# Designing a minibinder for a Paenibacillus S1 motif protein

The target was an S1 motif domain-containing protein from Paenibacillus, and the sequence used may represent just one domain of it.

Target sequence: MQYIKSLFEDEIYYFELDDQRVAYRQIVIAEGQSKVSIAPDFMLAEKEVDFEPDEQIGLIEFEIIWESAISSYRKQWDYYKQQYLPGDSVTGILRMFYPQGCLIQLNEHVYAIADTTTLPEQMNGQPIGVGLTVTGIVSGYDEQNLWVQLDQCTIHS

The starting design was a helical minibinder of 87 residues: SERLKINRIPSNLQFREILDQTEYIEPLVEAGEEVYEELEDDDDIEEVVEEALREFLEEQGLDEDEYFDEFFELFVMLLRILKRLKQ

Structure prediction before any mutation:
């Protein structure tokens, strides 16, 4: 992963990018407020990031900005995380596709991530899409993105 | 080439306070890494941060009365991140 900082139109953009400059995490800071790539904002670059010039930064600098931006959501996460224990079977609604996988809404406040490669590519001759019901087994947590991790997912119409 | 669609922002946003703090993040990270390398398990984290932060603010030419509380939280957060990442 590489980390970049860019000033654009009086905003500060921070990105976590893979080798192909696909954004995995993002923070946008403007006017003492931030918007992030996780709930509730879900603000993430849809295409490869091509800012010029961009400034390469370290992981630690990125993590400070990230943790500062999500700190208000972490208390709520710690509460709801306890309701989704490893080994539990859970059901949610597929809401969006991220580089990390499929984002599945478990309730008003909690999202889960499922590896796209474990899901069928089509259902009843249709591509897998938003709005489908997904059932999976809690396998762990993504503490950076505040997501429940799911394995052995199945899709229902 | 396809540019970022997320580069649009609401026009009603203001920049001043957060921009000032972000300009000092890189020097803050360097100061925190130095403190972390010398940090012992039994050290009083808050006391260590207070001393380091006063020195940092002086080096950056920042008024302690204006900036101490905000940078204190950032400095403590930095040490927690370093501990997590270097485990």
């Amino acid at each position: 992963m590489q980390y970049i900082k860019s000033l654009f139109e009086d905003e500060i953009y921070y990105f976590e990018l893979d080798d192909q400059r696909v954004a995995y995490r993002q923070i946008v800071i403007a006017e003492g407020q931030s918007k992030v790539s996780i709930a509730p904002d879900f603000m993430l670059a849809e295409k490869e990031v091509d800012f010029e010039p961009d400034e390469q930064i370290g992981l630690i600098e990125f993590e400070i900005i990230w943790e500062s931006a999500i700190s208000s959501y972490r208390k709520q996460w710690d509460y709801y995380k306890q309701q989704y224990l490893p080994g539990d079977s859970v059901t949610g609604i597929l809401r969006m596709f991220y580089p990390q996988g499929c984002l599945i809404q478990l309730n008003e406040h909690v999202y889960a991530i499922a590896d796209t490669t474990t899901l069928p590519e089509q259902m009843n001759g249709q591509p897998i899409g938003v709005g489908l019901t997904v059932t999976g087994i809690v396998s762990g947590y993504d503490e950076q993105n505040l997501w429940v991790q799911l394995d052995q997912c199945t899709i229902h119409s | 080439s396809e540019r970022l669609k997320i580069n649009r922002i609401p026009s009603n946003l203001q920049f001043r306070e957060i921009l000032d703090q972000t300009e000092y993040i890189e020097p803050l990270v360097e100061a925190g890494e130095e403190v972390y390398e010398e940090l012992e398990d039994d050290d009083d984290i808050e006391e260590v941060v207070e001393e380091a932060l006063r020195e940092f603010l002086e080096e950056q030419g920042l008024d302690e009365d204006e900036y101490f509380d905000e940078f204190f939280e950032l400095f403590v957060m930095l040490l927690r991140i370093l501990k997590r990442l270097k485990q």

The site centred on a target helix carrying the greasy side chains L59, I60, I64 and I65 among the acidic E61, E63 and E67, with strands and loops alongside. The binder initially met this helix with its second and fourth helices, while its first lay near target M43 and F51.

Every structure and binding effect described here was computed, not measured. Each step started from the baseline, the best design up to that point.

## Step 1: Position 8

R to L at position 8 seemed to leave predicted affinity intact. The arginine, in the binder's first helix, had only grazed target Y13, and the leucine found no lasting partner. The binder shifted, bringing its F15 against target S34 while its I6 and I18 left target M43 and I29. With little contact to lose, position 8 apparently tolerated the loss of charge. The baseline was unchanged.

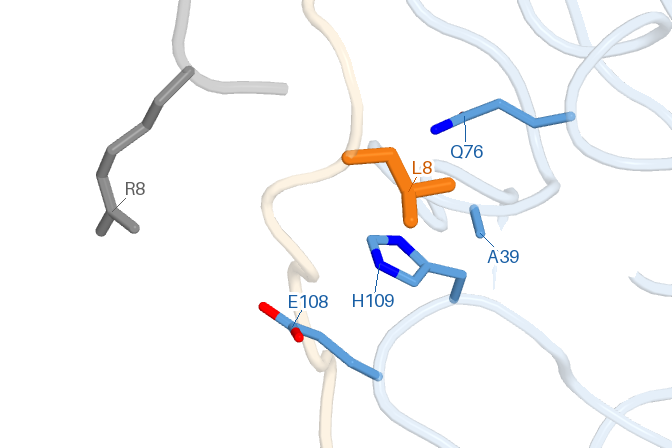
R to L at position 8, with the old binder laid onto the new pose: the old side chain is gray, the new one orange, and target A39, Q76, E108 and H109 blue. These views use one predicted model apiece and draw its polar contacts as dashes; the text goes by what most predictions agree on, which may be fewer bonds.

## Step 2: Position 15

If tested, F to Y at position 15 would be expected to come out level with the baseline. The phenylalanine, in the second helix, had rested against target D10, E11 and A30. Tyrosine adds a hydroxyl to that ring, but the variant could not be placed reliably, so its contacts could not explain the result. Phenylalanine stayed.

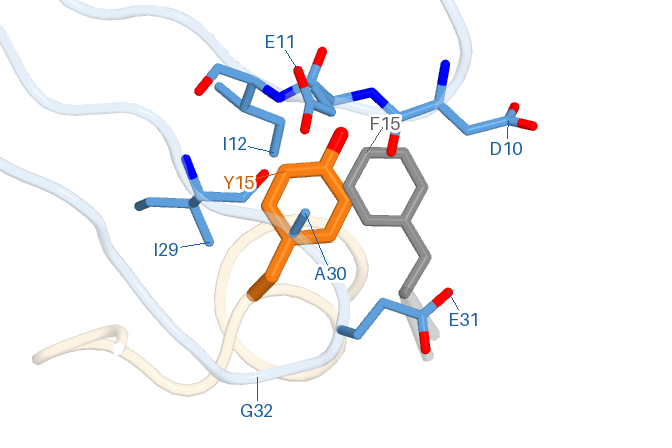
F to Y at position 15, laid onto the earlier pose near target D10, E11, I12 and I29 to G32.

## Step 3: Position 26

The variant with E to R at position 26 was predicted to be affinity-enhancing. In the second helix, the glutamate had sat close to target E55, negative against negative. As the pose shifted, the arginine formed salt bridges with target E55 and E61. It also approached the positive target K5, but turning repulsion into attraction at the acidic patch probably outweighed that cost. This became the baseline.

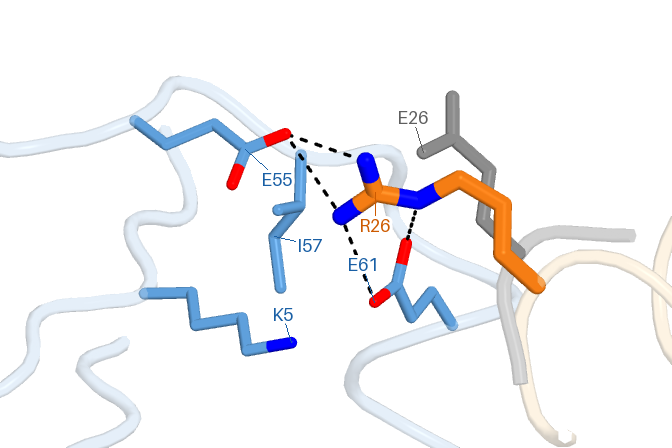
E to R at position 26, with target K5, E55, I57 and E61.

## Step 4: Position 19

What L to I at position 19 did to modelled binding was leave it as it was. The leucine, also in the second helix, had leaned on target I12, whereas the isoleucine met target I29 in a shifted pose. Trading one hydrophobic contact for another was plausibly an even exchange, and the substitution was not kept.

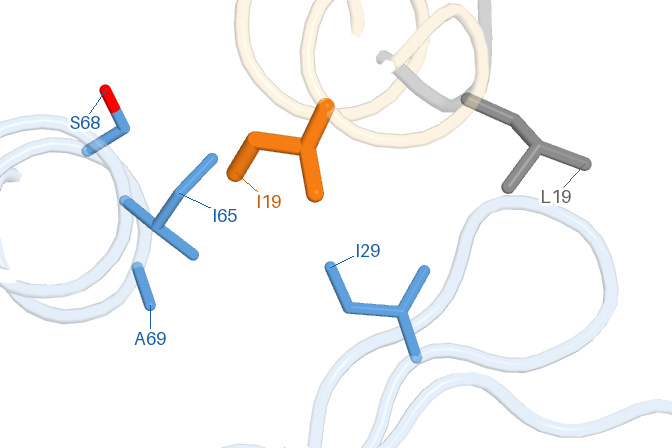
L to I at position 19, with the old binder laid onto the new pose near target I29, I65, S68 and A69.

## Step 5: Position 74

L to F at position 74 seemed to diminish predicted affinity. The leucine, in the fourth helix, had lightly brushed target I64 and S68. Phenylalanine pressed more fully against I64, but the binder moved too. The rigid ring may have been too bulky to fit without disturbing the neighbouring packing. Leucine stayed.

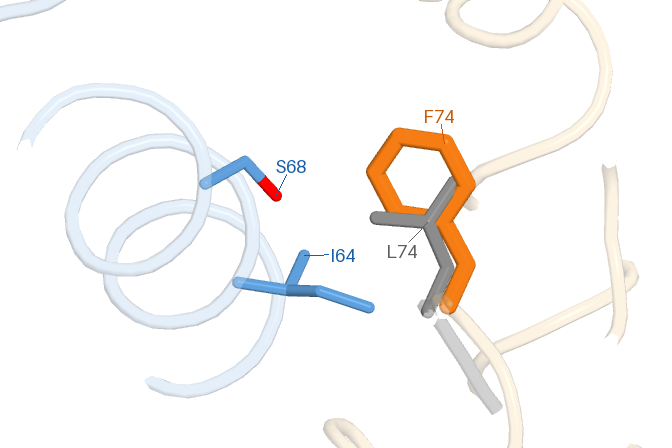
L to F at position 74, with target I64 and S68.

## Step 6: Positions 4, 5, 6 and 10

A variant combining L to M at position 4, K to L at 5, I to L at 6 and P to K at 10 would be expected to tie with the baseline. In the first helix, binder L4 had touched target M43, K5 had skimmed M43 and E46, and I6 had nestled against Y13, M43 and F51. Position 10 had no partner.

None of the replacements held a contact, and binder I18 left target I29 as the pose moved. The first helix's original contacts thus looked dispensable. Nothing was carried forward.

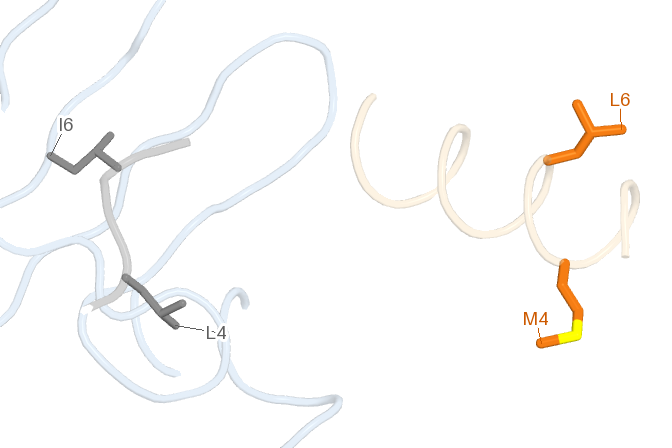
L to M at position 4 and I to L at 6, with the old binder laid onto the new pose and no target residue close enough to draw.

## Step 7: Positions 1, 6, 8 and 84

Together, S to L at position 1, I to D at 6, R to M at 8 and R to H at 84 were predicted to preserve affinity. Positions 1 and 8 were free of the target before and after, while the aspartate gave up the isoleucine's contacts with target Y13, M43 and F51. In the fourth helix, binder R84 had formed salt bridges with target E63 and E67, but the histidine lay against target I29.

The binder had adopted a different pose altogether, so the tie said little about the value of those salt bridges. The baseline stood.

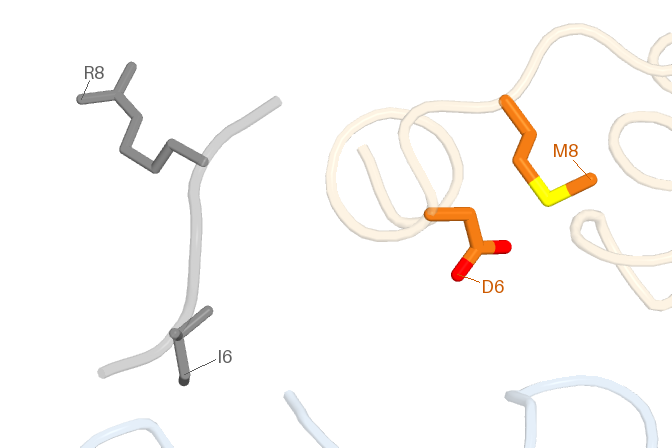
I to D at position 6 and R to M at 8, with the old binder laid onto the new pose and no target residue within drawing range.

## Step 8: Positions 74, 81, 82 and 85

What L to H at position 74, I to V at 81, L to D at 82 and L to M at 85 did to predicted binding was weaken it greatly. These fourth-helix residues had lined the target helix: binder L74 lightly at I64 and S68, I81 at E63, I64 and E67, L82 at I60, and L85 at L59.

The variant had no dependable pose. Putting a charged aspartate against the greasy target I60 was a plausible cause, though no substitution could be singled out. All were discarded.

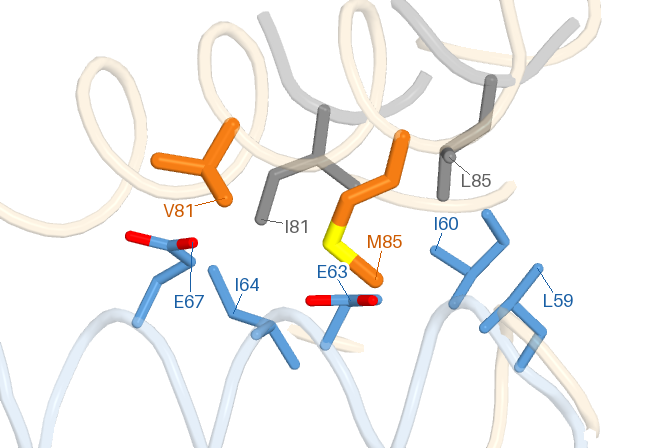
I to V at position 81 and L to M at 85, laid onto the earlier pose beside target L59, I60, E63, I64 and E67.

## Step 9: Position 15

F to M at position 15 appeared to leave computed affinity about the same. In this baseline the phenylalanine had no persistent target contact, and the more flexible methionine made none either, which may explain the indifference. The pose shifted and binder I18 lost target I29. The baseline was retained.

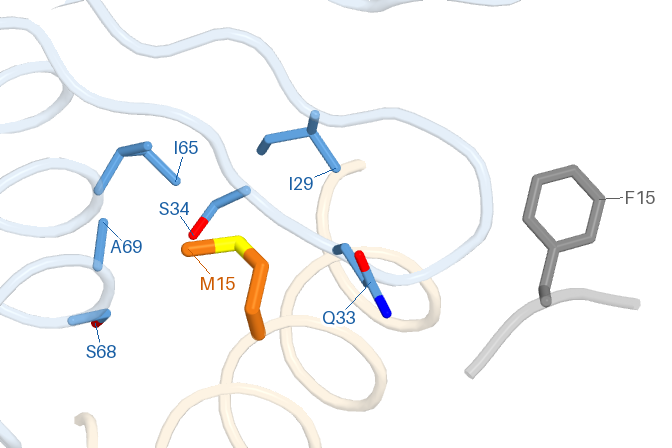
F to M at position 15, with the old binder laid onto the new pose near target I29, Q33, S34, I65, S68 and A69.

## Step 10: Positions 10, 15, 19 and 22

If tested together, P to A at position 10, F to M at 15, L to I at 19 and T to L at 22 should, by prediction, come out ahead of the baseline. Position 10 stayed clear of the target, but the previously unengaged position 15 now reached target I29, S34, S68 and A69. Position 19 moved from target I12 to I29 and G32. Leucine 22, like the threonine, only skimmed target I12, Y14 and I65. In the shifted pose, binder I18 traded target I29 for S68, and binder L85 gained target E63.

The substitutions at 15 and 19 had each been neutral alone, so the gain probably needed the combination or came from the other two. Alanine suits a helix better than proline does, and leucine offers more hydrophobic surface than threonine, but neither was isolated. All four entered the baseline.

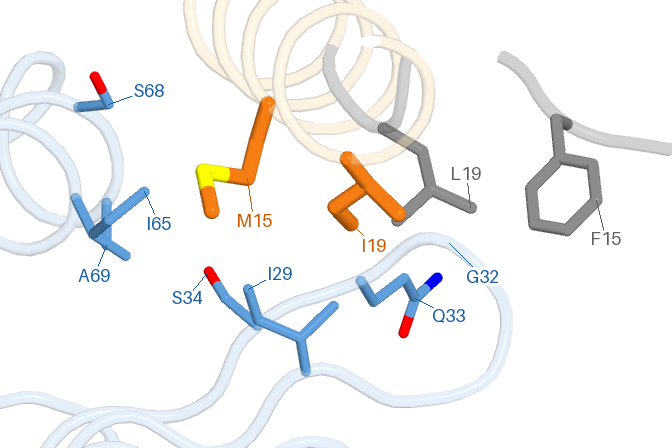
F to M at position 15 and L to I at 19, with the old binder laid onto the new pose near target I29, G32, Q33, S34, I65, S68 and A69.

## Step 11: Positions 19, 22, 26 and 84

The variant with I to L at position 19, L to Y at 22, R to D at 26 and R to K at 84 was predicted to lower affinity sharply. Binder I19 had lain against target I29 and G32, and L22 near I12, Y14 and I65. Binder R26 had paired with target E55 and E61, and R84 with E63 and E67.

No reliable pose emerged. Aspartate would return a negative charge to the acidic patch, and tyrosine might crowd position 22, but their effects could not be separated from the rest. The baseline stayed.

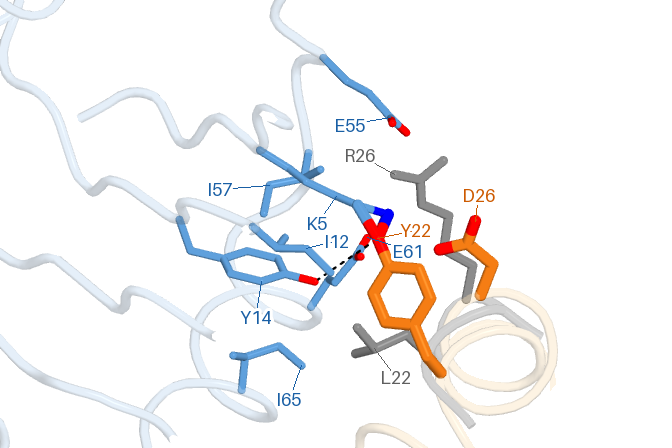
R to D at position 26 and L to Y at 22, with target K5, I12, Y14, E55, I57, E61 and I65.

## Step 12: Position 16

What R to E at position 16 did to modelled binding was weaken it. Both side chains merely grazed target G32 from the second helix, and the variant even added contacts, from binder N12 to target Q33 and binder I25 to target I64. The contacts did not explain the loss, though extra negative charge may be unwelcome near such an acidic target. Arginine stayed.

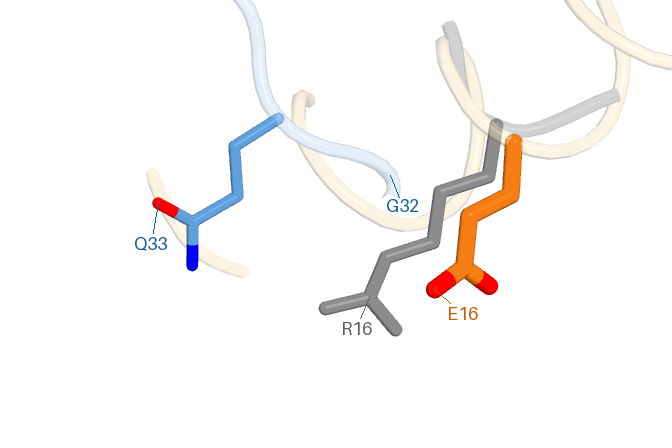
R to E at position 16, with target G32 and Q33.

## Step 13: Position 80

R to Y at position 80 seemed to enhance predicted affinity greatly. Neither residue at this fourth-helix position kept contact with the target, so the effect was presumably indirect. Binder R3 gained a salt bridge with target E67 and lay against target R74 despite their like charges. Meanwhile, binder I18 left target S68, and binder M77 left E67 and S68.

Tyrosine may have altered how the binder's helices sat together, letting the first engage the target helix. It was carried forward as the baseline.

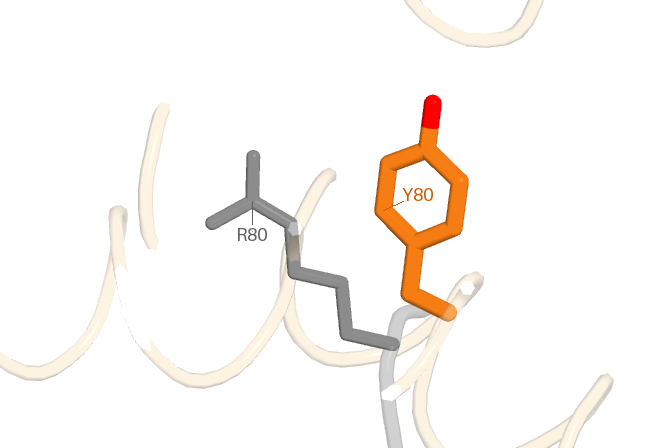
R to Y at position 80, with no target residue near enough to draw.

## Step 14: Position 22

If tested, L to A at position 22 would be expected to fall far behind the baseline. By now the leucine sat firmly against target I29 and I65, and alanine reached neither. Binder I25 gained target E61, but binder R26 and V29 lost their packing against it, and binder I19 left target Q33. Leucine probably filled a hydrophobic gap that a methyl group could not, and it was retained.

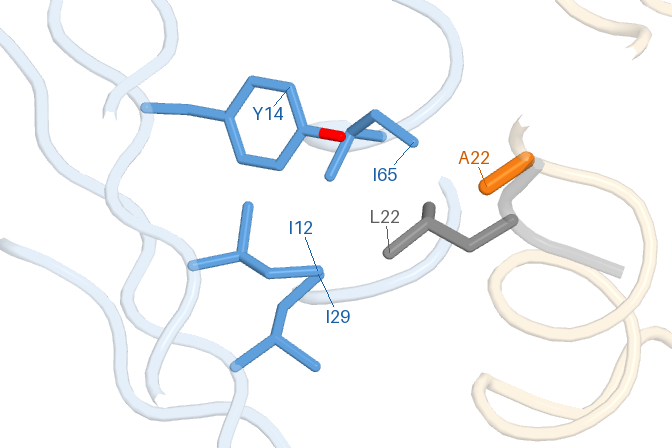
L to A at position 22, with target I12, Y14, I29 and I65.

## Step 15: Position 18

The variant with I to H at position 18 was predicted to be strongly affinity-lowering. The isoleucine had only brushed target S68, and histidine made no lasting contact. Elsewhere, binder R3 lost its packing against target R74, and binder M15 left target S34. So light a direct contact hardly explained the drop, and isoleucine may instead have supported the packing around the second helix. It stayed.

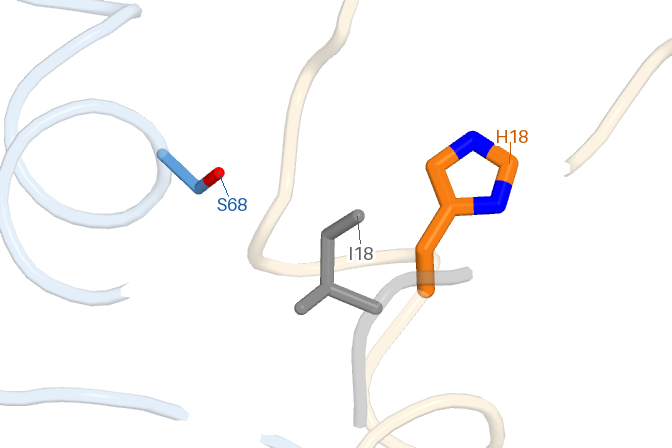
I to H at position 18, with target S68.

## Step 16: Positions 19, 78, 81 and 85

What I to T at position 19, L to K at 78, I to V at 81 and L to M at 85 did to computed binding was weaken it severely. Binder I19 had covered target I29, G32 and Q33. Binder L78 had met target I64, I81 had met E63 and I64, and L85 had met L59, I60 and E63.

The variant could not be positioned with confidence. Lysine against target I64 and a polar threonine against I29 both looked unfavorable, though the blame could not be divided. None was kept.

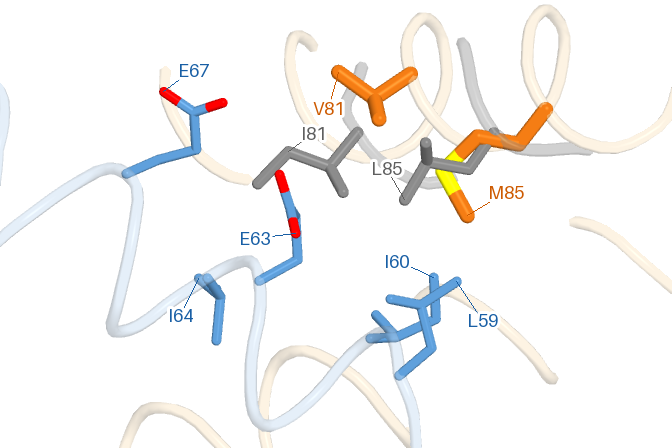
L to M at position 85 and I to V at 81, laid onto the earlier pose beside target L59, I60, E63, I64 and E67.

## The final design

The best design came from step 13. It carried E to R at position 26, P to A at 10, F to M at 15, L to I at 19, T to L at 22 and R to Y at 80. It was predicted to bind far better than the start, with a confidently modelled interface.

Final sequence: SERLKINRIASNLQMREIIDQLEYIRPLVEAGEEVYEELEDDDDIEEVVEEALREFLEEQGLDEDEYFDEFFELFVMLLYILKRLKQ

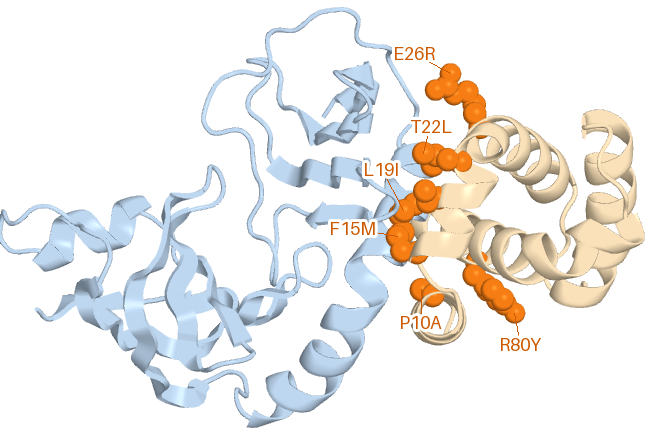
The whole final complex, with the target pale blue, the binder pale orange and side chains that differ from the start as orange spheres.

## What this target wants

The predictions favored an aliphatic face against the target helix. Binder L74, L78 and I81 covered target I64, while V29, L82 and L85 gathered around target L59 and I60. Further along, binder M15 met target S34, S68 and A69, I19 met target I29, and L22 spanned target I29 and I65.

Around this core, the models favored arginine at binder position 26, facing target E55 and E61. The first helix added a salt bridge from binder R3 to target E67, and hydrogen bonds from binder N7 to target R74 and D78, though neither binder position was varied. Binder Y80 and I18 mattered despite little or no direct contact.

The predictions argued against acidic residues at binder positions 16 and 26, alanine at 22, histidine at 18 and phenylalanine at 74. Charges on the fourth helix's hydrophobic face also looked best avoided, although that evidence came only from combined substitutions.